The target is a SirA family protein from Pasteurellaceae.

Target sequence: MPVLDLRRYHCPIPLLMTKDALEKLAKGHYLEIQFGNTSAVKDFEVLCKEMGYRIISCKKLTALNGQIEYEMKISN

Starting antibody Fv, with each chain numbered sequentially: VH: QVKLQQSGAEFVKAGASVKLSCKTSGYSFNLQVIHWVKQSPGQGLEWIGEIIPLVGLVNYNQKFKGKATLTVDKSSSTAYMHLNSLTSEDSAVYYCTSSVTPGYSWGQGTTVTVSS VL: DIELTQSPLSLPVSLGDQASISCTSSQSFLQSDGYTDIHWYLQKPGQSPKLLIYTVSNRASGVPDRFSGSGSGTDFTLKISRVEAADLGIYFCSQESYYSVTFGGGTKLEIK

Predicted structure:
């Protein structure tokens, strides 16, 4: 399963890359993404809802510099 | 696995230009970020810049602005680097890399030799 | 601009020794208000660099557990618990930030 590390990019790059990955995601497969504090969890939730994808989990992580990061798993 | 195949060695005269290529396979080109890295004699590594194929965004190390130009051809999954106004200081091995999480895949390198 | 200083520049060891390589950043991770990350690479003679450790301490696929990374703030360390002949080469650290990458100057690991 591919993991996309989107932590080093600013909006709108993380959402655009996630959308492109979801469009290529085979049925019955999962996409994992990691994104940082320059991206909002809500934006990914809206994207998934509009495209018809299900969010399986979203974990909050603490980065090495103390900032909040997220790991989200999305199902087709 | 991402695989990167770089173009062959270049032997060019000072003042000329060269265009290096980096063809990728094994993963979606739009989901990659392609970096270029210079390795000078003495084995130091310098980041030249990166290109995000999905949107065509390029970020350069300020040292290489005006020297290097990064482009992509999405239809062939190939990244290019154009180096202009070559001098002996540009003689090096140039690598392309792809940042696909969690690993960075590296091409085999292209040697550029600039003669006066 | 972030500068990475590696120490030592050359590290001669005997097989089976522990080796330790330092990478010091000119700017602290703890004071960063943006994205920053540290990776380690090994370049064996005649080869391209290969990822060893990503995000300070995570081993890349296929990397033996005798390699470990640690650090915080400005100071990061790569350790090899038992050096083997296959570990010969040049070790580089790198630091990533938003839209920028910096490499350390390299540490040559020499056997004997």
């Amino acid at each position: 399963m591919p993991v996309l590390d989107l932590r080093r990019y600013h909006c709108p790059i993380p959402l655009l890359m996630t959308k492109d990955a979801l469009e290529k995601l085979a049925k019955g497969h999962y996409l994992e993404i990691q994104f940082g504090n320059t991206s909002a969890v809500k934006d990914f939730e809206v994207l998934c809802k509009e495209m018809g994808y299900r969010i399986i989990s979203c974990k909050k992580l603490t980065a090495l510099n103390g900032q909040i990061e997220y790991e989200m798993k999305i199902s087709n | 696995q991402v695989k990167l195949q770089q173009s062959g060695a270049e032997f060019v005269k000072a003042g000329a230009s060269v265009k290096l290529s980096c063809k990728t396979s094994g993963y979606s080109f739009n989901l990659q970020v392609i970096h270029w890295v210079k390795q000078s004699p003495g084995q130091g590594l310098e980041w030249i810049g990166e290109i995000i194929p999905l949107v065509g965004l390029v970020n350069y190390n300020q040292k290489f602005k005006g020297k290097a130009t990064l482009t992509v051809d999405k239809s062939s999954s190939t990244a290019y680097m154009h180096l202009n106004s070559l001098t002996s200081e540009d003689s090096a091995v140039y690598y392309c890399t792809s940042s696909v999480t969690p690993g960075y895949s590296w091409g085999q390198g292209t040697t550029v030799t600039v003669s006066s | 601009d972030i500068e990475l200083t590696q120490s030592p520049l050359s590290l001669p060891v005997s097989l089976g020794d522990q080796a330790s390589i330092s990478c010091t950043s000119s700017q602290s991770f703890l004071q960063s208000d943006g994205y920053t990350d540290i990776h380690w690479y090994l370049q064996k003679p005649g080869q391209s660099p290969k990822l060893l450790i990503y995000t300070v301490s995570n081993r890349a696929s296929g990397v033996p557990d005798r390699f470990s990374g640690s650090g915080s703030g400005t100071d990061f360390t790569l350790k090899i618990s038992r050096v083997e002949a296959a570990d010969l080469g040049i070790y580089f650290c790198s630091q990533e930030s938003y839209y920028s990458v910096t490499f350390g100057g390299g540490t040559k690991l020499e056997i004997k």

Nothing here is measured; all structures and outcomes are computed predictions.

The first design makes the substitution heavy P102K in CDR-H3, where the proline has no steady contact with the target. Predicted affinity is higher than that of the starting antibody. The lysine reaches lightly to target Asp5, Arg7 and Gln34, so the gain may come from a longer polar side chain, or from freeing the loop of proline's constraint. This design becomes the template, the best so far, on which further substitutions are made.

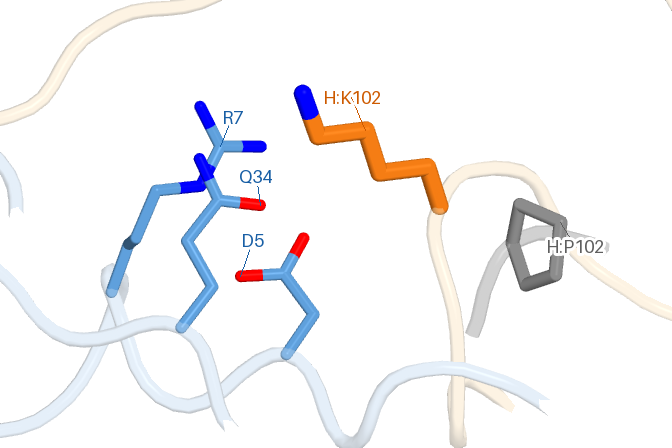
Heavy P102K, with the old side chain in gray, the new one in orange, and target Asp5, Arg7 and Gln34 in blue. The close-ups each come from a single predicted structure, whose polar contacts are dashed; the text follows the consensus of the predictions, so the two can differ.

Light Y35N replaces a CDR-L1 tyrosine that lies against target Arg7 and Arg8. We'd expect binding to be far weaker than the template's. Asparagine still touches Arg7 and hydrogen-bonds to its backbone, but it misses Arg8, and the backbone hydrogen bond between heavy Val100 and target Asp5 disappears. A small amide probably cannot replace the broad face that a ring offers to arginines.

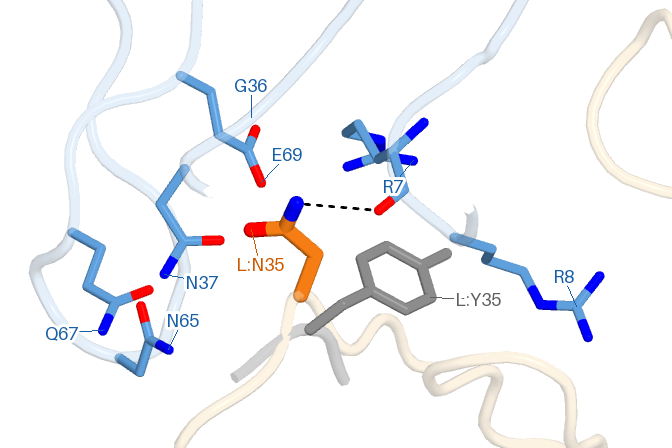
Light Y35N and nearby target residues, including Arg7 and Arg8.

The next design pairs heavy K102Y with light E96W. The lysine grazes target Asp5, Arg7 and Gln34, while the CDR-L3 glutamate rests on target Arg8. Predicted binding is preserved, and the template stays. Tryptophan keeps the Arg8 contact, tyrosine finds no steady partner, and contacts elsewhere are both gained and lost. The substitutions could each be neutral or could offset one another.

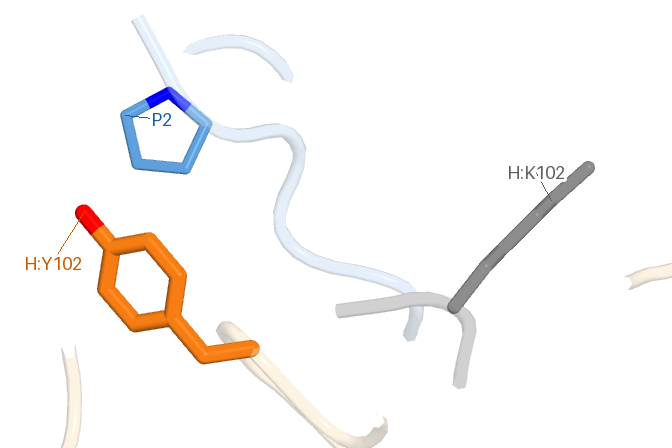
Heavy K102Y near target Pro2, with the old binder laid onto the new pose.

Heavy L31R changes a CDR-H1 leucine that nestles against the target's helical residues Met17, Asp20 and Ala21. Versus the template, this design is predicted to be much the weaker binder. No reliable pose emerges, so we cannot read new contacts. A long, charged side chain may fit this partly nonpolar patch poorly, even with Asp20 nearby.

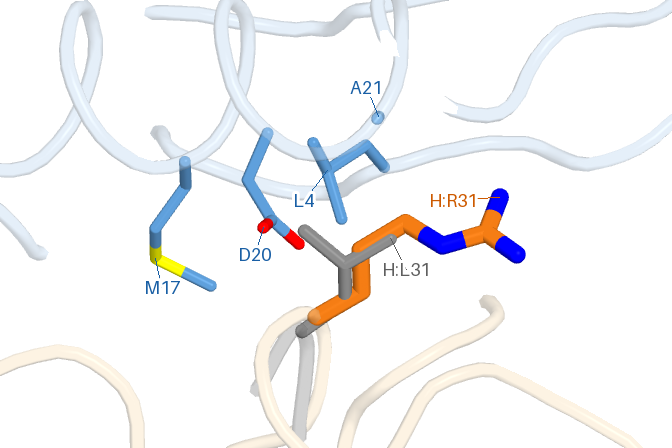
Heavy L31R with target Leu4, Met17, Asp20 and Ala21.

Light D33L alters a CDR-L1 aspartate that makes a backbone hydrogen bond to target Gln67. The substitution leaves an equally good predicted binder and is not kept. Leucine makes the same bond, which plausibly explains the tolerance: a main-chain interaction need not depend on the side chain.

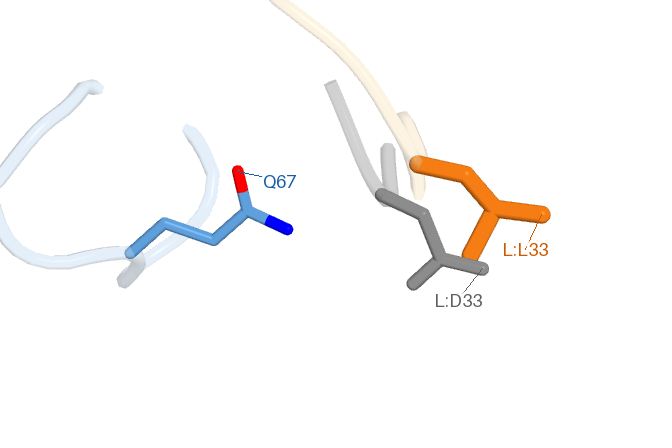
Light D33L beside target Gln67.

Heavy V55W enlarges a CDR-H2 valine that touches target Ile13. Modelled affinity is far lower than the template's. Tryptophan spreads across target Pro12, Ile13 and Leu16, so the contacts alone do not explain the loss. Its bulk may be hard to accommodate against the helix.

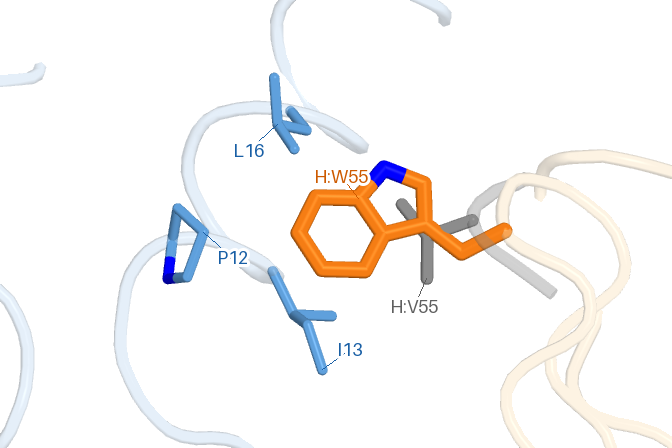
Heavy V55W with target Pro12, Ile13 and Leu16.

Now consider heavy N30K together with heavy K102Y. The CDR-H1 asparagine skims target Met17, Asp20 and Lys24, and the lysine skims target Asp5, Arg7 and Gln34. We'd expect weaker binding than the template's. Heavy Lys30 forms a salt bridge with Asp20, and heavy Tyr102 meets target Val3 and hydrogen-bonds to Gln34, while light Tyr98 loses target Thr38. These mostly attractive changes do not account for the decline, and neither substitution can be singled out.

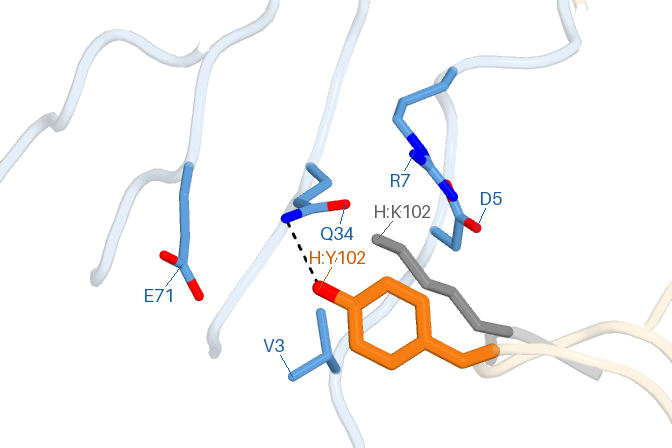
Heavy K102Y with target Val3, Asp5, Arg7, Gln34 and Glu71.

Another design combines heavy E50P and light T36D. The CDR-H2 glutamate forms a salt bridge with target Arg8, whereas the CDR-L1 threonine has no steady partner. Predicted binding is severely impaired. Neither new residue holds a target contact, and the antibody adopts a different pose. Losing the charge pair is a plausible cause, though backbone strain from proline or the added light-chain charge may contribute.

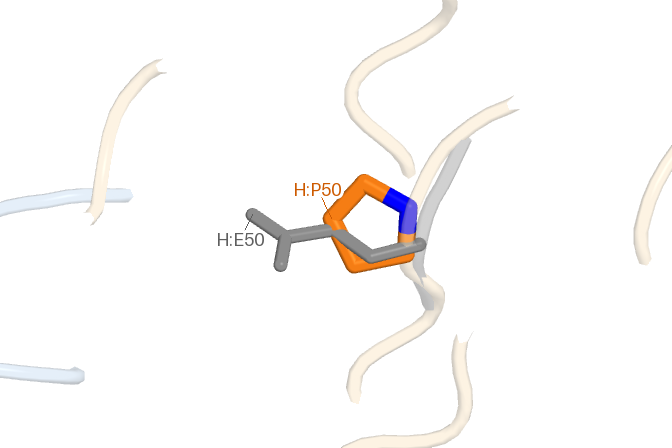
Heavy E50P, with the old binder laid onto the new pose and no target residue close enough to draw.

Light Y35E returns to the tyrosine lying against target Arg7 and Arg8. Compared with the template, this is predicted to be a far weaker binder. Glutamate only brushes Arg7. The backbone bonds from heavy Val100 to target Asp5 and from light Asp33 to target Gln67 vanish, as does the contact of heavy Leu31 with target Met17. Taken with the asparagine result, this suggests that the ring's shape matters more than polarity or opposite charge.

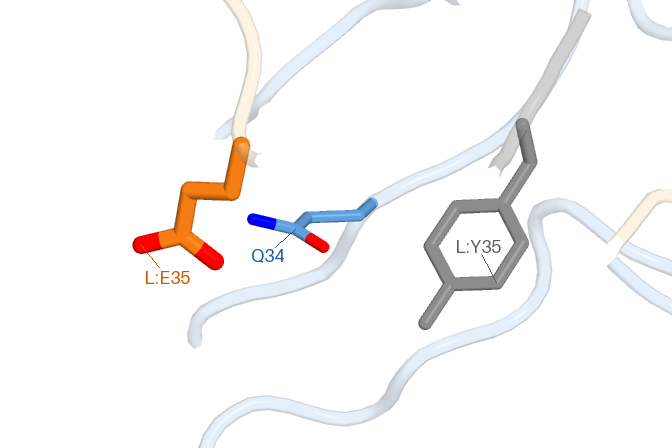
Light Y35E near target Gln34, with the old binder laid onto the new pose.

Light S32I and light Y99D come together. The CDR-L1 serine touches target Asn65; the CDR-L3 tyrosine rests on target Tyr9 and His10 and hydrogen-bonds to the His10 backbone. The pair leaves the antibody a stronger predicted binder, and both join the template. Light Ile32 makes a backbone hydrogen bond to Asn65, and light Asp99 just reaches target Arg8, whose positive charge may suit it. Elsewhere, heavy Ser99 gains a hydrogen bond to Tyr9, light Asp33 bonds to target Gln67 by its side chain instead of its backbone, and light Tyr98 leaves target Thr38. We cannot divide the credit between the substitutions.

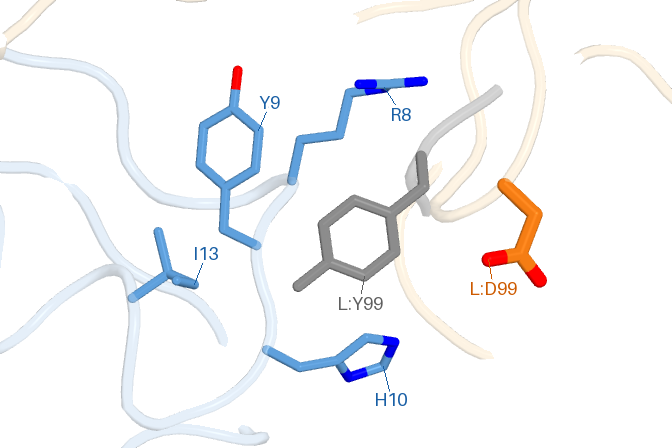
Light Y99D with target Arg8, Tyr9, His10 and Ile13.

Light D33K reverses the charge of the aspartate now hydrogen-bonded to target Gln67. Computed affinity is about the same, so the template is unchanged. Lysine gives up that bond and only grazes target Asn65. With leucine also tolerated earlier, this side chain seems to contribute little.

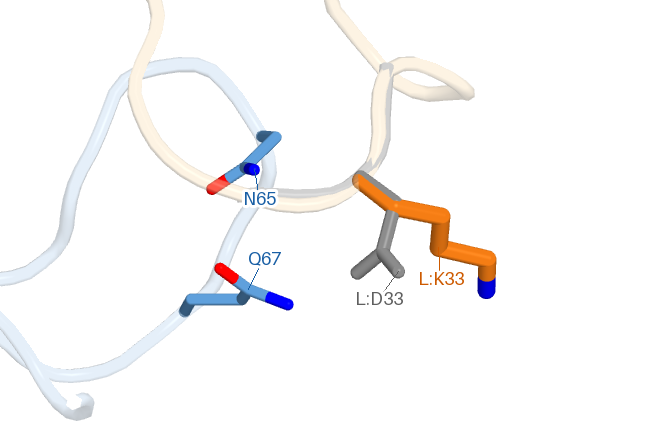
Light D33K with target Asn65 and Gln67.

Light Y98L replaces a CDR-L3 tyrosine that sits against target Arg8 and His10. We'd expect this design to bind more weakly than the template. Leucine touches the same residues, so the explanation is not a missing partner. A flat ring may fit against arginine and histidine better than a branched aliphatic group does.

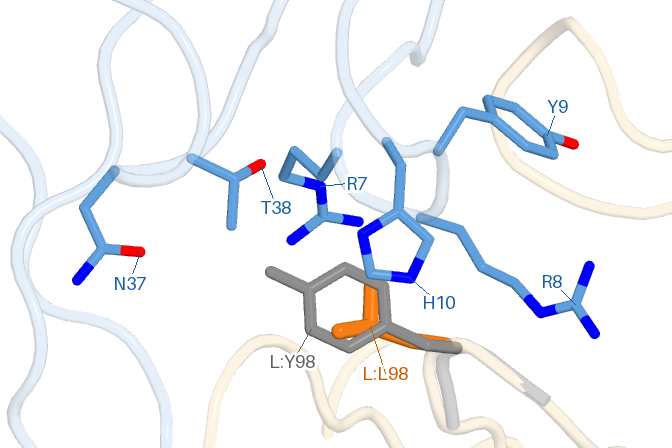
Light Y98L and nearby target residues, including Arg8 and His10.

Heavy S99Q is next paired with light F29L. The CDR-H3 serine hydrogen-bonds to target Tyr9, and the CDR-L1 phenylalanine leans on target Leu64. Modelled binding is greatly impaired. The complex cannot be placed with confidence, so crowding by glutamine and reduced packing by leucine both remain conjectures.

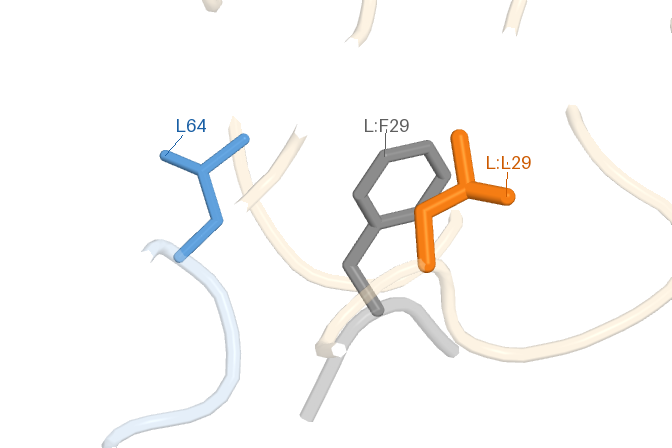
Light F29L near target Leu64, with the variant laid onto the earlier design's pose.

Light Y98H revisits the tyrosine against target Arg8 and His10. Versus the template, it is predicted to be an equally good binder, and tyrosine stays. Histidine keeps those partners and adds a hydrogen bond to the Arg8 backbone, while heavy Ser99 loses its bond to target Tyr9. Set beside leucine, this supports a preference for an aromatic ring.

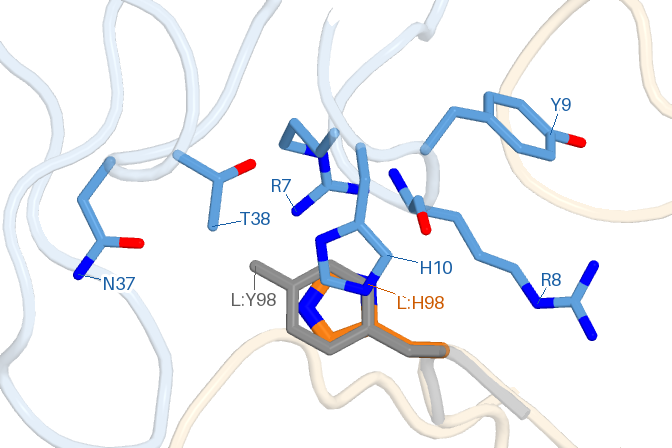
Light Y98H and nearby target residues, including Arg8 and His10.

Light G34I adds a side chain to a CDR-L1 glycine whose backbone hydrogen-bonds to target Asn65 and Gln67. It leaves a weaker predicted binder than the template. Isoleucine touches target His10 instead, and other contacts rearrange: light Tyr98 loses target Arg8, and heavy Ser99 its bond to target Tyr9. Glycine's small size and flexibility probably let this loop settle close to the target.

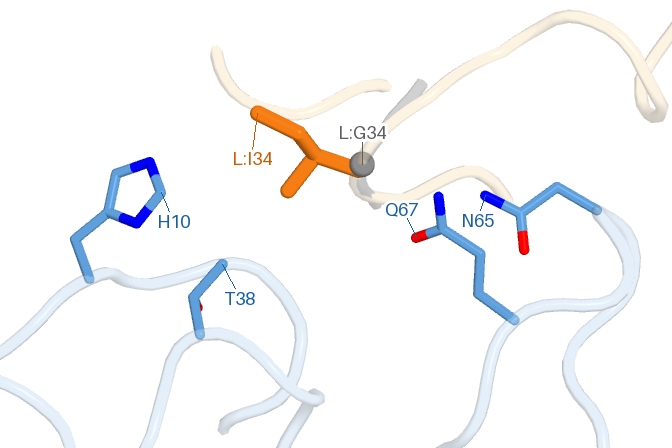
Light G34I with target His10, Thr38, Asn65 and Gln67.

Heavy T101F changes a CDR-H3 threonine in contact with target Pro2. Predicted affinity is about level with the template's, and the substitution is not carried forward. Phenylalanine covers target Pro2 and Val3, and heavy Ser28 gains packing against target Lys24. There seems to be room for a ring here, but little reward.

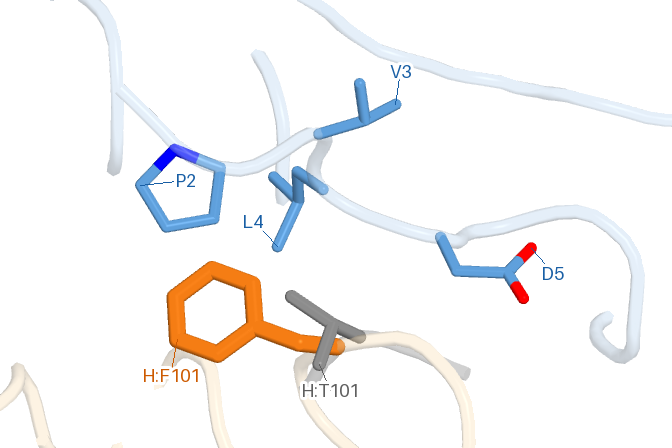
Heavy T101F with target Pro2, Val3, Leu4 and Asp5.

Heavy L31F replaces the leucine against target Met17, Asp20 and Ala21. We'd expect far weaker binding than the template's. Phenylalanine retains Asp20 and Ala21 but trades Met17 for target Leu4, a shift that hardly explains so large a loss. Since arginine also fares badly, the site may need leucine's size and shape as well as its nonpolar character.

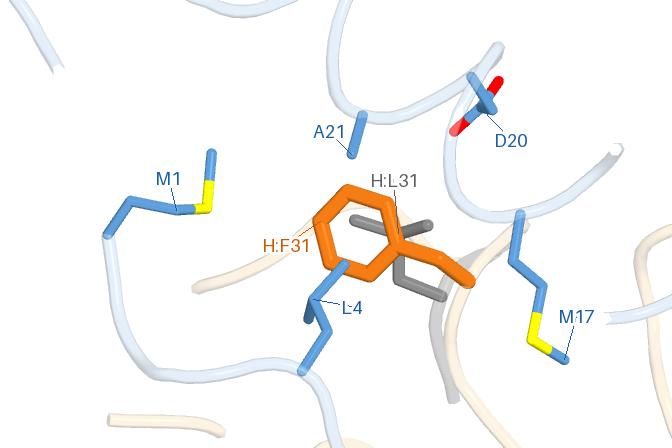
Heavy L31F with target Met1, Leu4, Met17, Asp20 and Ala21.

The best design overall carries heavy P102K, light S32I and light Y99D. It is predicted to bind far better than the starting antibody, with a confidently modelled interface.

Final sequence: VH: QVKLQQSGAEFVKAGASVKLSCKTSGYSFNLQVIHWVKQSPGQGLEWIGEIIPLVGLVNYNQKFKGKATLTVDKSSSTAYMHLNSLTSEDSAVYYCTSSVTKGYSWGQGTTVTVSS VL: DIELTQSPLSLPVSLGDQASISCTSSQSFLQIDGYTDIHWYLQKPGQSPKLLIYTVSNRASGVPDRFSGSGSGTDFTLKISRVEAADLGIYFCSQESYDSVTFGGGTKLEIK

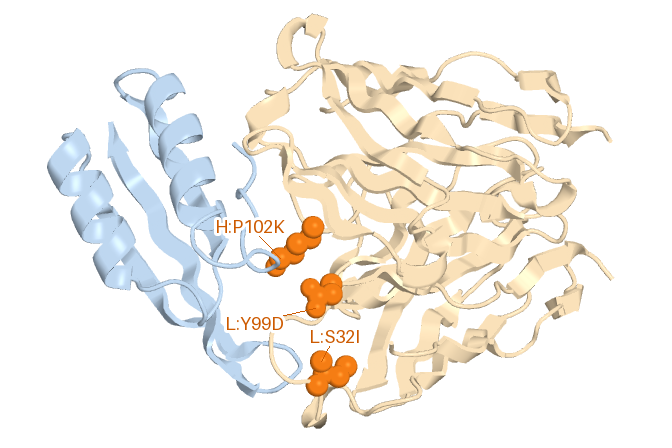
The final complex, with the target in pale blue, the binder in pale orange and the side chains that differ from the start as orange spheres.

The predictions favor a binder that surrounds the target's Arg7 to His10 loop with acids and aromatic rings. Heavy Glu50 pairs with target Arg8 and light Asp37 with target Arg7, while light Tyr35 and a ring at light 98 supply flat surfaces. Along the target helix, they favor moderately sized aliphatic residues: heavy Leu31 and Val55, alongside the untested heavy Leu54. Light Gly34 lets the backbone meet target Asn65 and Gln67, and heavy Ser99 and light Phe29 are best retained, though they are tested only jointly.

At the edges, lysine is favored over proline at heavy 102, and light Ile32 and Asp99 are favored as a pair. Light 33 and heavy 101 tolerate change. The changes to avoid, by these predictions, are extra bulk at heavy 31, heavy 55 or light 34, loss of the rings at light 35 and 98, and probably loss of the acid at heavy 50.